# Designing a nanobody against ribosomal protein uL14

The target is uL14, a protein of the large ribosomal subunit, from Ehrlichia chaffeensis. The site lies mostly on its beta strands, where small hydrophobic side chains sit among positively charged lysines.

Target sequence: MIQKNTLLDVADNSGARKVLCIGLLNGKKSASVGDVIVVSTKLITPRGKVSKGKVYKAVIVRVKKAVRRLDGSVIKFSSNAVVLINDQGDPLGTRVFGPIKKLPFGLFSKVMSLAVEVL

The starting binder is a nanobody of 123 residues: EVQLVESGGGLVQAGGSLRLFCAASGFTFEDSFIAWLRQAPGKRREWVATILHGDITVYADSVKDRFTISRDNAKNTVSLQMNSLKPEDTAIYFCARAKDEQNWDTVEGMDYWGQGTQVTVSS

Numbering runs sequentially along each chain, without an antibody scheme. All structures and binding outcomes here come from computation, and none has been measured.

At the start, the binder's CDR2 loop uses His53, Ile56 and Val58 to cover the target's Lys54 to Lys57 and Leu25. Its CDR3 loop uses Glu101, Gln102, Trp104 and Asp105 to reach the target's Lys4, Ile22, Gly23, Ser40 and Lys42. Each design is built from, and compared with, the working design, meaning the best sequence so far.

1. Does p.Gln102Glu/p.Trp104Phe gain or lose predicted affinity for the target? It loses a great deal. Binder Gln102 has a backbone hydrogen bond to target Lys4, while binder Trp104 lies against target Ile22 and Gly23 and bonds to the Ile22 backbone. The variant cannot be placed reliably. Phenylalanine lacks tryptophan's ring NH and some of its surface, which may matter, but either substitution could be responsible.

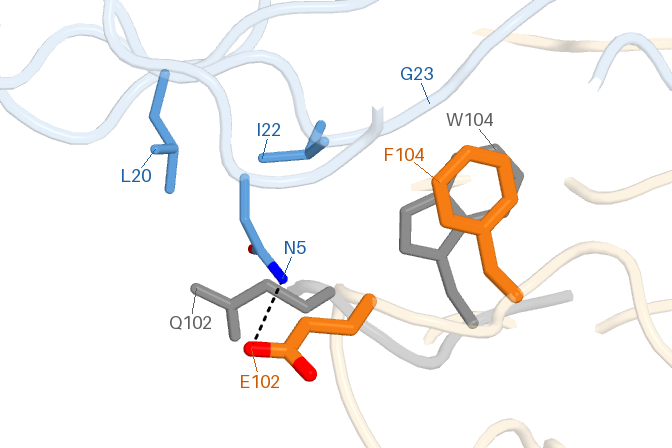
The p.Gln102Glu/p.Trp104Phe substitutions, with old side chains gray, new ones orange, and target Asn5, Leu20, Ile22 and Gly23 blue. Each close-up shows one of several predicted models, with close polar atoms joined by dashes; the text goes by what most predictions agree on, which may be fewer bonds.

2. Is p.Ile56His/p.Glu101Tyr/p.Asp105Gln expected to give the target a stronger partner? No, a much weaker one. Binder Ile56 normally rests on target Val55, Tyr56 and Lys57, and binder Glu101 and Asp105 form salt bridges with target Lys42 and Lys4, respectively. The new binding mode is uncertain, but removing both acids beside those lysines plausibly contributes.

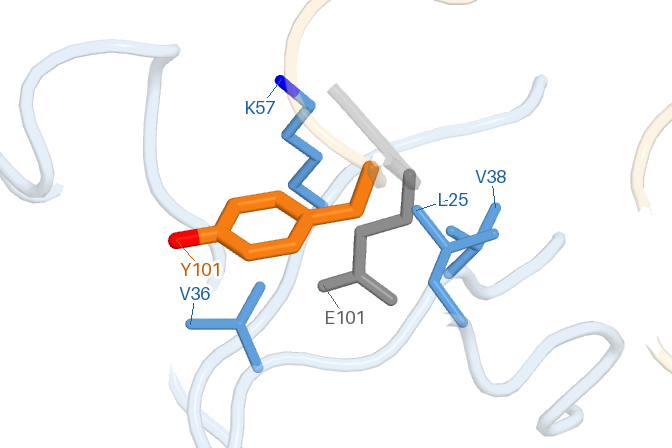
The p.Glu101Tyr substitution near target Leu25, Val36, Val38 and Lys57, with the old binder overlaid on the new pose.

3. Is p.Glu101Lys predicted to make a better binder? No, a worse one. Besides pairing with target Lys42, the binder's glutamate hydrogen-bonds to target Ser40 and touches Ile22. Lysine would replace that charge attraction with repulsion, a likely explanation, although the model offers no dependable geometry for it.

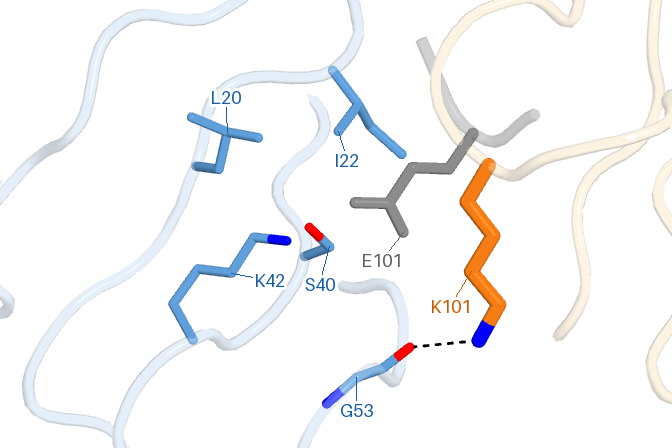
The p.Glu101Lys substitution with target Ile22, Ser40 and Lys42.

4. Does modelled affinity rise or fall with p.Gln102Trp? It falls. The original contact with target Lys4 is a backbone hydrogen bond, which another side chain could in principle preserve. Yet the variant finds no convincing arrangement, suggesting that tryptophan is too bulky for this part of the loop.

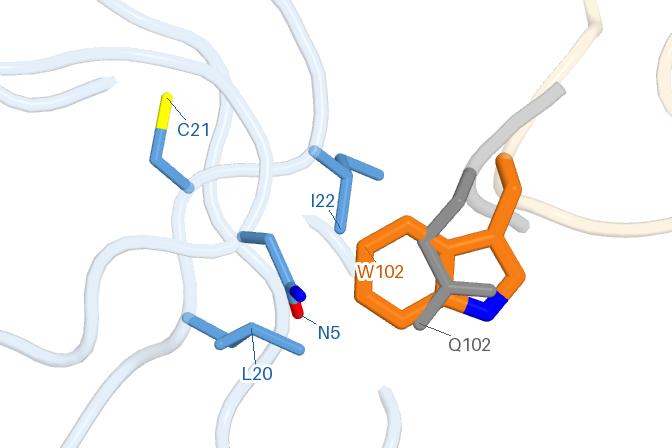
The p.Gln102Trp substitution beside target Asn5, Leu20, Cys21 and Ile22.

5. Does p.His53Gly/p.Glu101Val/p.Trp104Val offer the target a stronger predicted partner? No, a far weaker one. Glycine removes the binder side chain that meets target Lys54 and Val55, and the valines cannot reproduce the salt bridge and broad aromatic contact around target Ile22. The resulting complex is too uncertain to separate these losses.

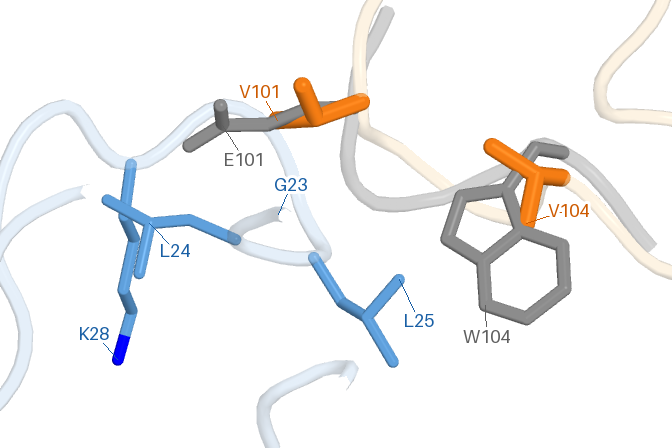
The p.Glu101Val/p.Trp104Val substitutions near target Gly23, Leu24, Leu25 and Lys28, with the old binder overlaid on the new pose.

6. Is p.Ile56Leu/p.Gln102Tyr/p.Trp104Ile predicted to bind better? No, far worse. It alters CDR2's contact with target Val55 to Lys57 along with CDR3's contacts at target Lys4, Ile22 and Gly23, and no trustworthy placement emerges. Losing the tryptophan ring or adding a bulky tyrosine could each hurt, but neither is tested alone here.

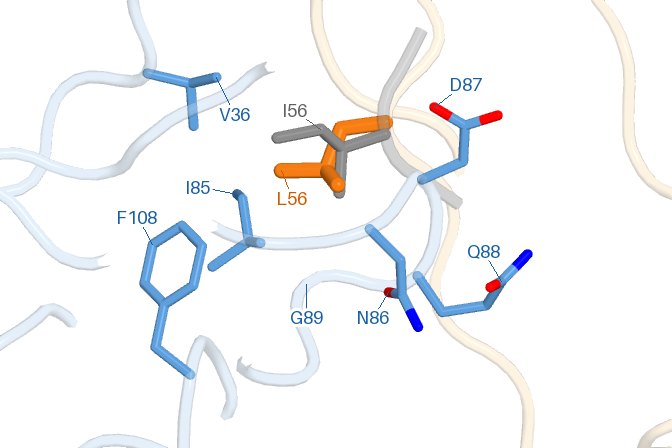
The p.Ile56Leu substitution near target Val36, Ile85, Asp87 and Phe108, with the old binder superimposed on the new pose.

7. Does p.Asp105Gln gain or lose computed affinity? It loses affinity. The binder's aspartate pairs with target Lys4, whereas glutamine is longer and neutral. The missing charge is a reasonable explanation, though the variant's own contacts cannot be read with confidence.

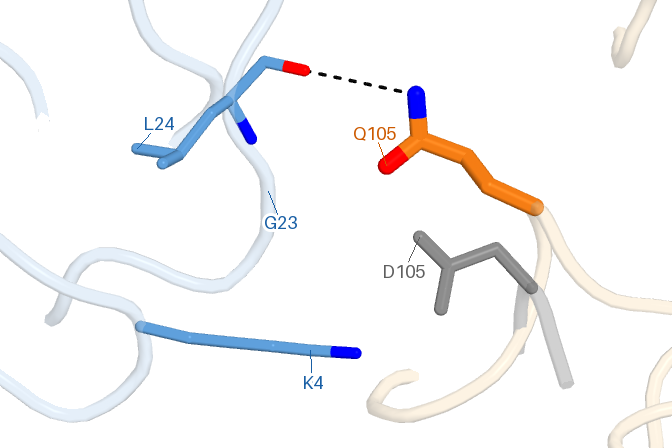
The p.Asp105Gln substitution with target Lys4, Gly23 and Leu24.

8. Should we expect a stronger partner from p.Glu101Trp? No, the prediction is a much weaker one. Glutamate suits target Ser40 and Lys42, accepting a hydrogen bond from one and balancing the charge of the other. A large neutral ring probably serves neither, and the model fails to settle on a binding mode.

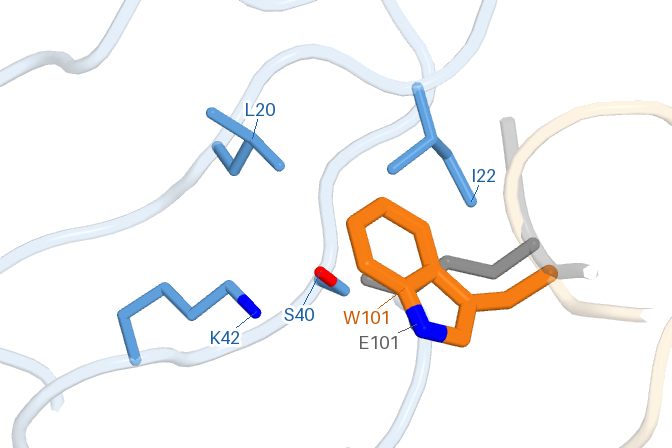
The p.Glu101Trp substitution among target Leu20, Ile22, Ser40 and Lys42.

9. Is the p.His53Asn variant predicted to be the better binder? Yes, it is. Like histidine, the asparagine sits against target Lys54 and Val55, but it adds hydrogen bonds to the backbone of target Gly53 and Val55. Binder Phe33 also gains contact with target Ile22 and Val55, and binder Leu52 with that same valine. The compact amide seems to fit the strand more closely. This becomes the working design.

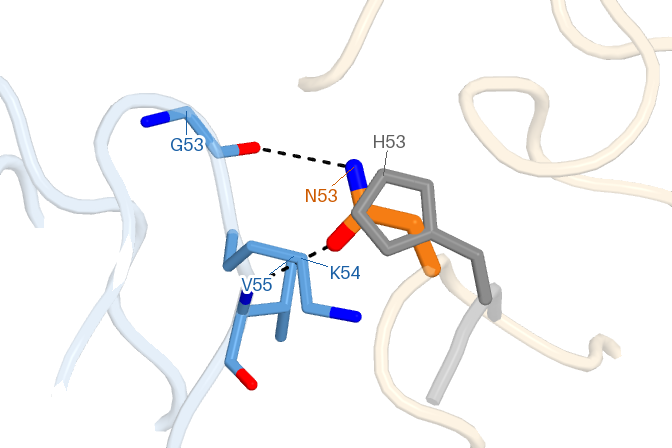
The p.His53Asn substitution beside target Gly53, Lys54 and Val55.

10. Does predicted affinity go up or down with p.Ile56Leu/p.Gln102Ser/p.Asn103Asp? It goes sharply down. In the working design, binder Ile56 meets target Val38, Val55 and Lys57, binder Gln102 bonds to target Lys4, and binder Asn103 has no consistent partner. With the variant's position unresolved, the contacts do not identify a cause.

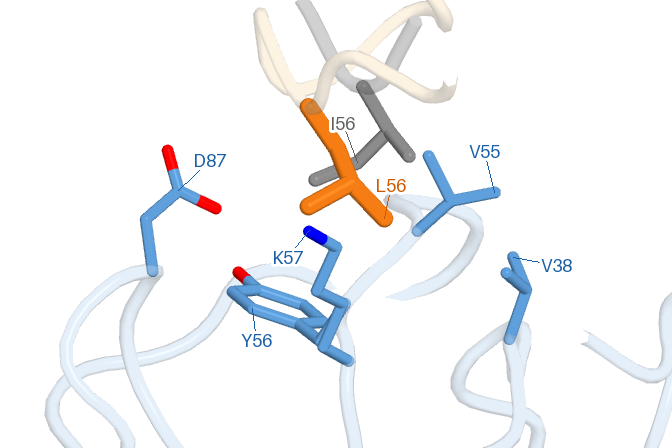
The p.Ile56Leu substitution with target Val38, Val55, Tyr56, Lys57 and Asp87.

11. Does p.Ile56Leu/p.Gln102Asp give the target a stronger partner in the model? No, a far weaker one. The old contacts around target Val55 and Lys4 give way to an unreliable complex. An acid near a target lysine might look attractive, but it does not ensure a gain, and its effect cannot be separated from the leucine's.

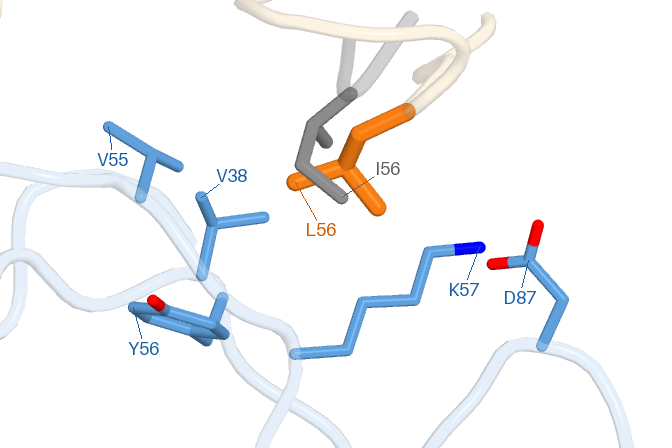
The p.Ile56Leu substitution in this design, near target Val38, Val55 to Lys57, and Asp87.

12. Is p.Leu52Phe/p.Gly54Asn/p.Ile56Leu predicted to bind better? Yes, it is. Binder Phe52 reaches target Val38 as well as Val55. Where glycine only grazes target Val55, binder Asn54 bonds to its backbone and lies against both it and target Lys54. Binder Leu56 trades target Val38 for Tyr56. Elsewhere, binder Asn53 exchanges its packing with target Val55 for a backbone hydrogen bond to Lys54, and binder Gln102 reaches target Ile22. Fuller coverage of the strands may outweigh the loss of the salt bridge between binder Asp105 and target Lys4. All three substitutions join the working design.

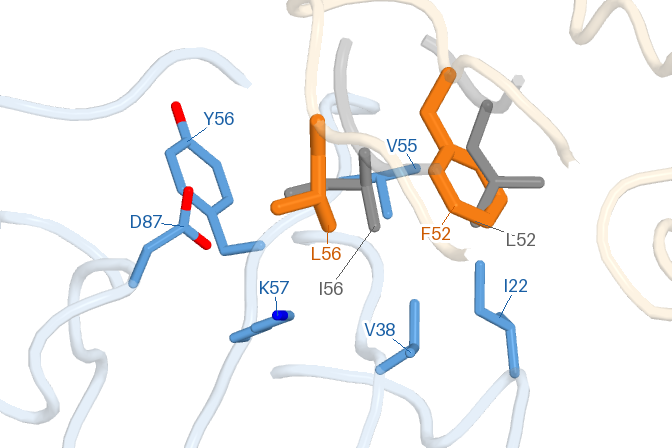
The p.Leu52Phe/p.Ile56Leu substitutions with target Ile22, Val38, Val55, Tyr56 and Lys57.

13. Does p.Phe33Tyr/p.Phe52His gain or lose modelled affinity? It loses heavily. Both binder phenylalanines, Phe33 in CDR1 and Phe52 in CDR2, touch target Val55, and the latter also covers target Val38. The replacements yield no credible docking. More polar rings probably suit these valines poorly, since valine side chains offer no hydrogen bonds to compensate for displaced water.

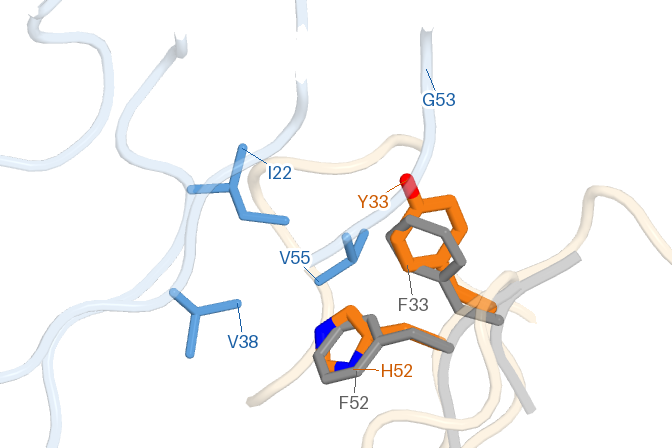
The p.Phe33Tyr/p.Phe52His substitutions near target Ile22, Val38, Gly53 and Val55.

14. Is p.Phe33Trp/p.Phe52Trp expected to make a stronger partner? No, a much weaker one. Binder Trp52 keeps contact with target Val38 and Val55, but Trp33 only brushes Val55. Binder Asn53 loses its hold on target Gly53 and Lys54, and new contacts elsewhere, including a backbone hydrogen bond from binder Thr57 to target Lys57, do not compensate. The larger rings may push CDR2 out of position.

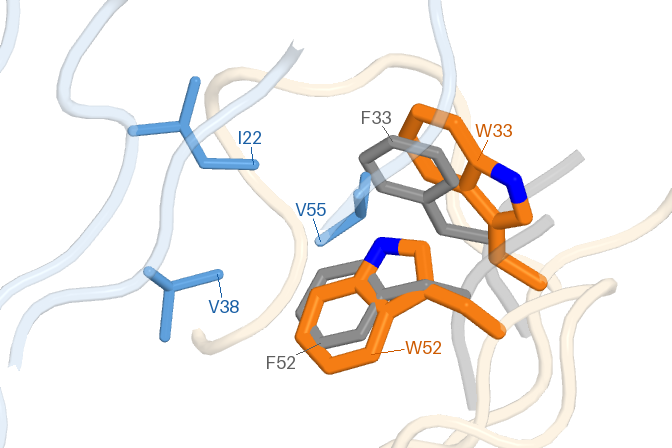
The p.Phe33Trp/p.Phe52Trp substitutions with target Ile22, Val38 and Val55.

15. Is p.Asn54Lys/p.Leu56Asp/p.Gln102Leu predicted to be the better binder? No, it is slightly worse. The binder's new lysine touches target Tyr56 but gives up the bond to the Val55 backbone. Binder Asp56 swaps leucine's packing for a place near target Asp87, another negative charge. Binder Leu102 retains the backbone bond to target Lys4 and rests against Asn5 and Ile22. The return of the salt bridge from binder Asp105 to target Lys4 may soften the losses in CDR2.

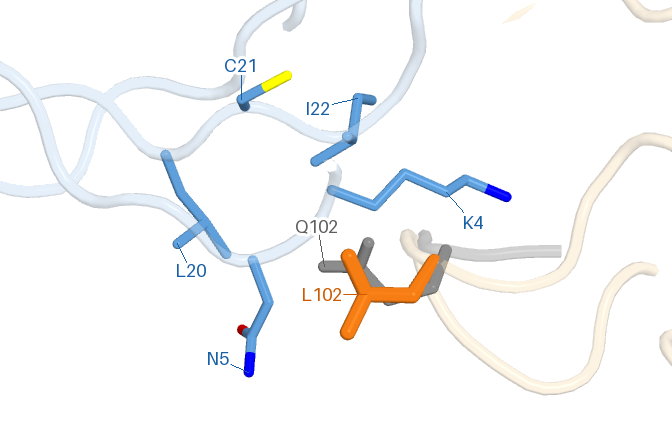
The p.Gln102Leu substitution beside target Lys4, Asn5, Leu20, Cys21 and Ile22.

16. Does p.Glu101Leu raise or lower predicted affinity? It lowers it greatly. Leucine makes only glancing contact with target Ile22 and Ser40, and both the Ser40 hydrogen bond and the Lys42 salt bridge disappear. Binder Phe33 and Asn53 lose contacts too, suggesting that the glutamate helps position the wider interface.

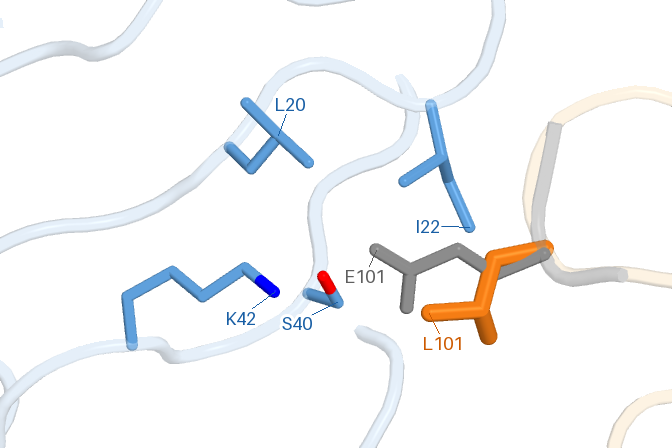
The p.Glu101Leu substitution among target Leu20, Ile22, Ser40 and Lys42.

17. Does p.Asn53Thr/p.Leu56Ile give the target a stronger computed partner? No, a slightly weaker one. Binder Thr53 keeps the hydrogen bond to the target's Val55 backbone but lets go of Gly53 and Lys54, perhaps because its reach is shorter. Binder Ile56 touches target Val38 in place of Tyr56. Binder Asn54 loses packing and Gln102 its backbone bond, while a new salt bridge from binder Asp31 to target Lys54 may offset part of the cost.

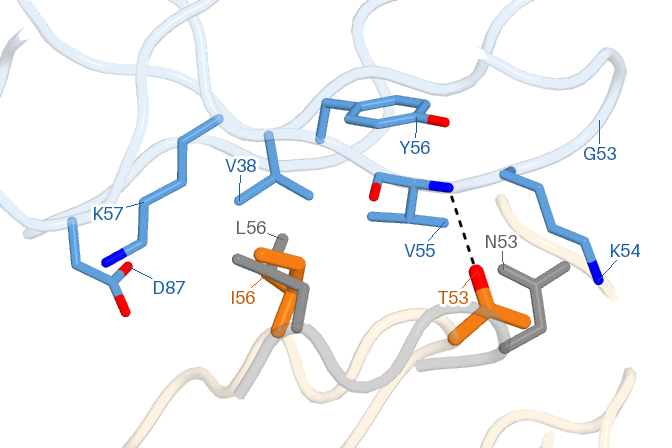
The p.Asn53Thr/p.Leu56Ile substitutions with target Val38, Gly53 to Lys57, and Asp87.

18. Is p.Asp55Gly/p.Gln102Leu predicted to make a better binder? Yes, it is. Binder Leu102 keeps the backbone bond to target Lys4 and the contact with Ile22, replacing glutamine's hydrogen bond to target Asn5 with packing. Binder position 55 has no lasting target contact before or after, and binder Asn53 drops its backbone bond to target Lys54. The contacts alone do not explain the gain, though leucine may suit Ile22 and glycine may relax the CDR2 turn. Both substitutions are kept.

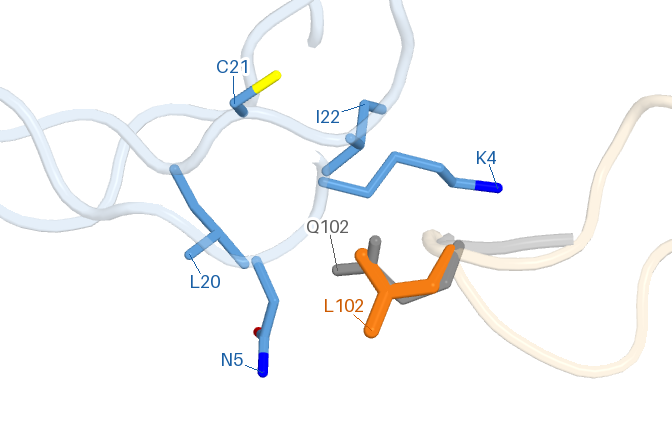
The p.Gln102Leu substitution in this design, with target Lys4, Asn5 and Leu20 to Ile22.

The best design overall carries p.Leu52Phe/p.His53Asn/p.Gly54Asn/p.Asp55Gly/p.Ile56Leu/p.Gln102Leu. It is predicted to bind far better than the starting nanobody, and its interface is modelled with confidence.

Final sequence: EVQLVESGGGLVQAGGSLRLFCAASGFTFEDSFIAWLRQAPGKRREWVATIFNNGLTVYADSVKDRFTISRDNAKNTVSLQMNSLKPEDTAIYFCARAKDELNWDTVEGMDYWGQGTQVTVSS

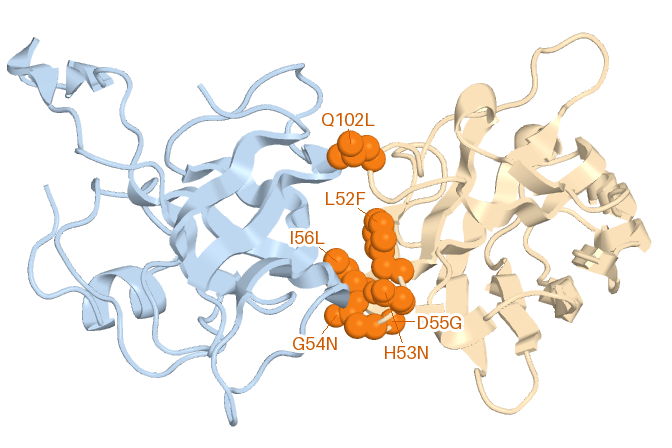
The whole final complex, with the target pale blue, the binder pale orange, and side chains that differ from the start as orange spheres.

So what does this target want? Around its Val38 and Val55, the predictions favor nonpolar rings of moderate size, namely phenylalanines at binder positions 33 and 52. Making that pair larger or more polar fares badly. They also favor compact amides at binder positions 53 and 54, which bond to the backbone of target Gly53 and Val55. Binder Leu56 covers target Val55 to Lys57, and binder Val58 meets target Leu25. Of the retained substitutions, only p.His53Asn shows its benefit alone; the others, including the glycine at 55, succeed in groups.

In CDR3, the clearest predicted preference is for Glu101, facing target Ser40 and Lys42, where lysine, tryptophan and leucine each do worse. Binder position 102 accommodates glutamine or leucine with its backbone bond to target Lys4 intact, but disfavors tryptophan. Binder Trp104, over target Ile22 and Gly23, looks worth keeping, although it is only ever replaced alongside other residues. Binder Asp105 outperforms glutamine in the starting design, even though its salt bridge is absent from the final one.

Overall, the predictions favor snug hydrophobic contact, hydrogen bonds to the target's backbone and a well-placed glutamate. They argue against removing that glutamate, against oversized rings beside the target's valines and, more tentatively, against an acid at binder position 56 near target Asp87.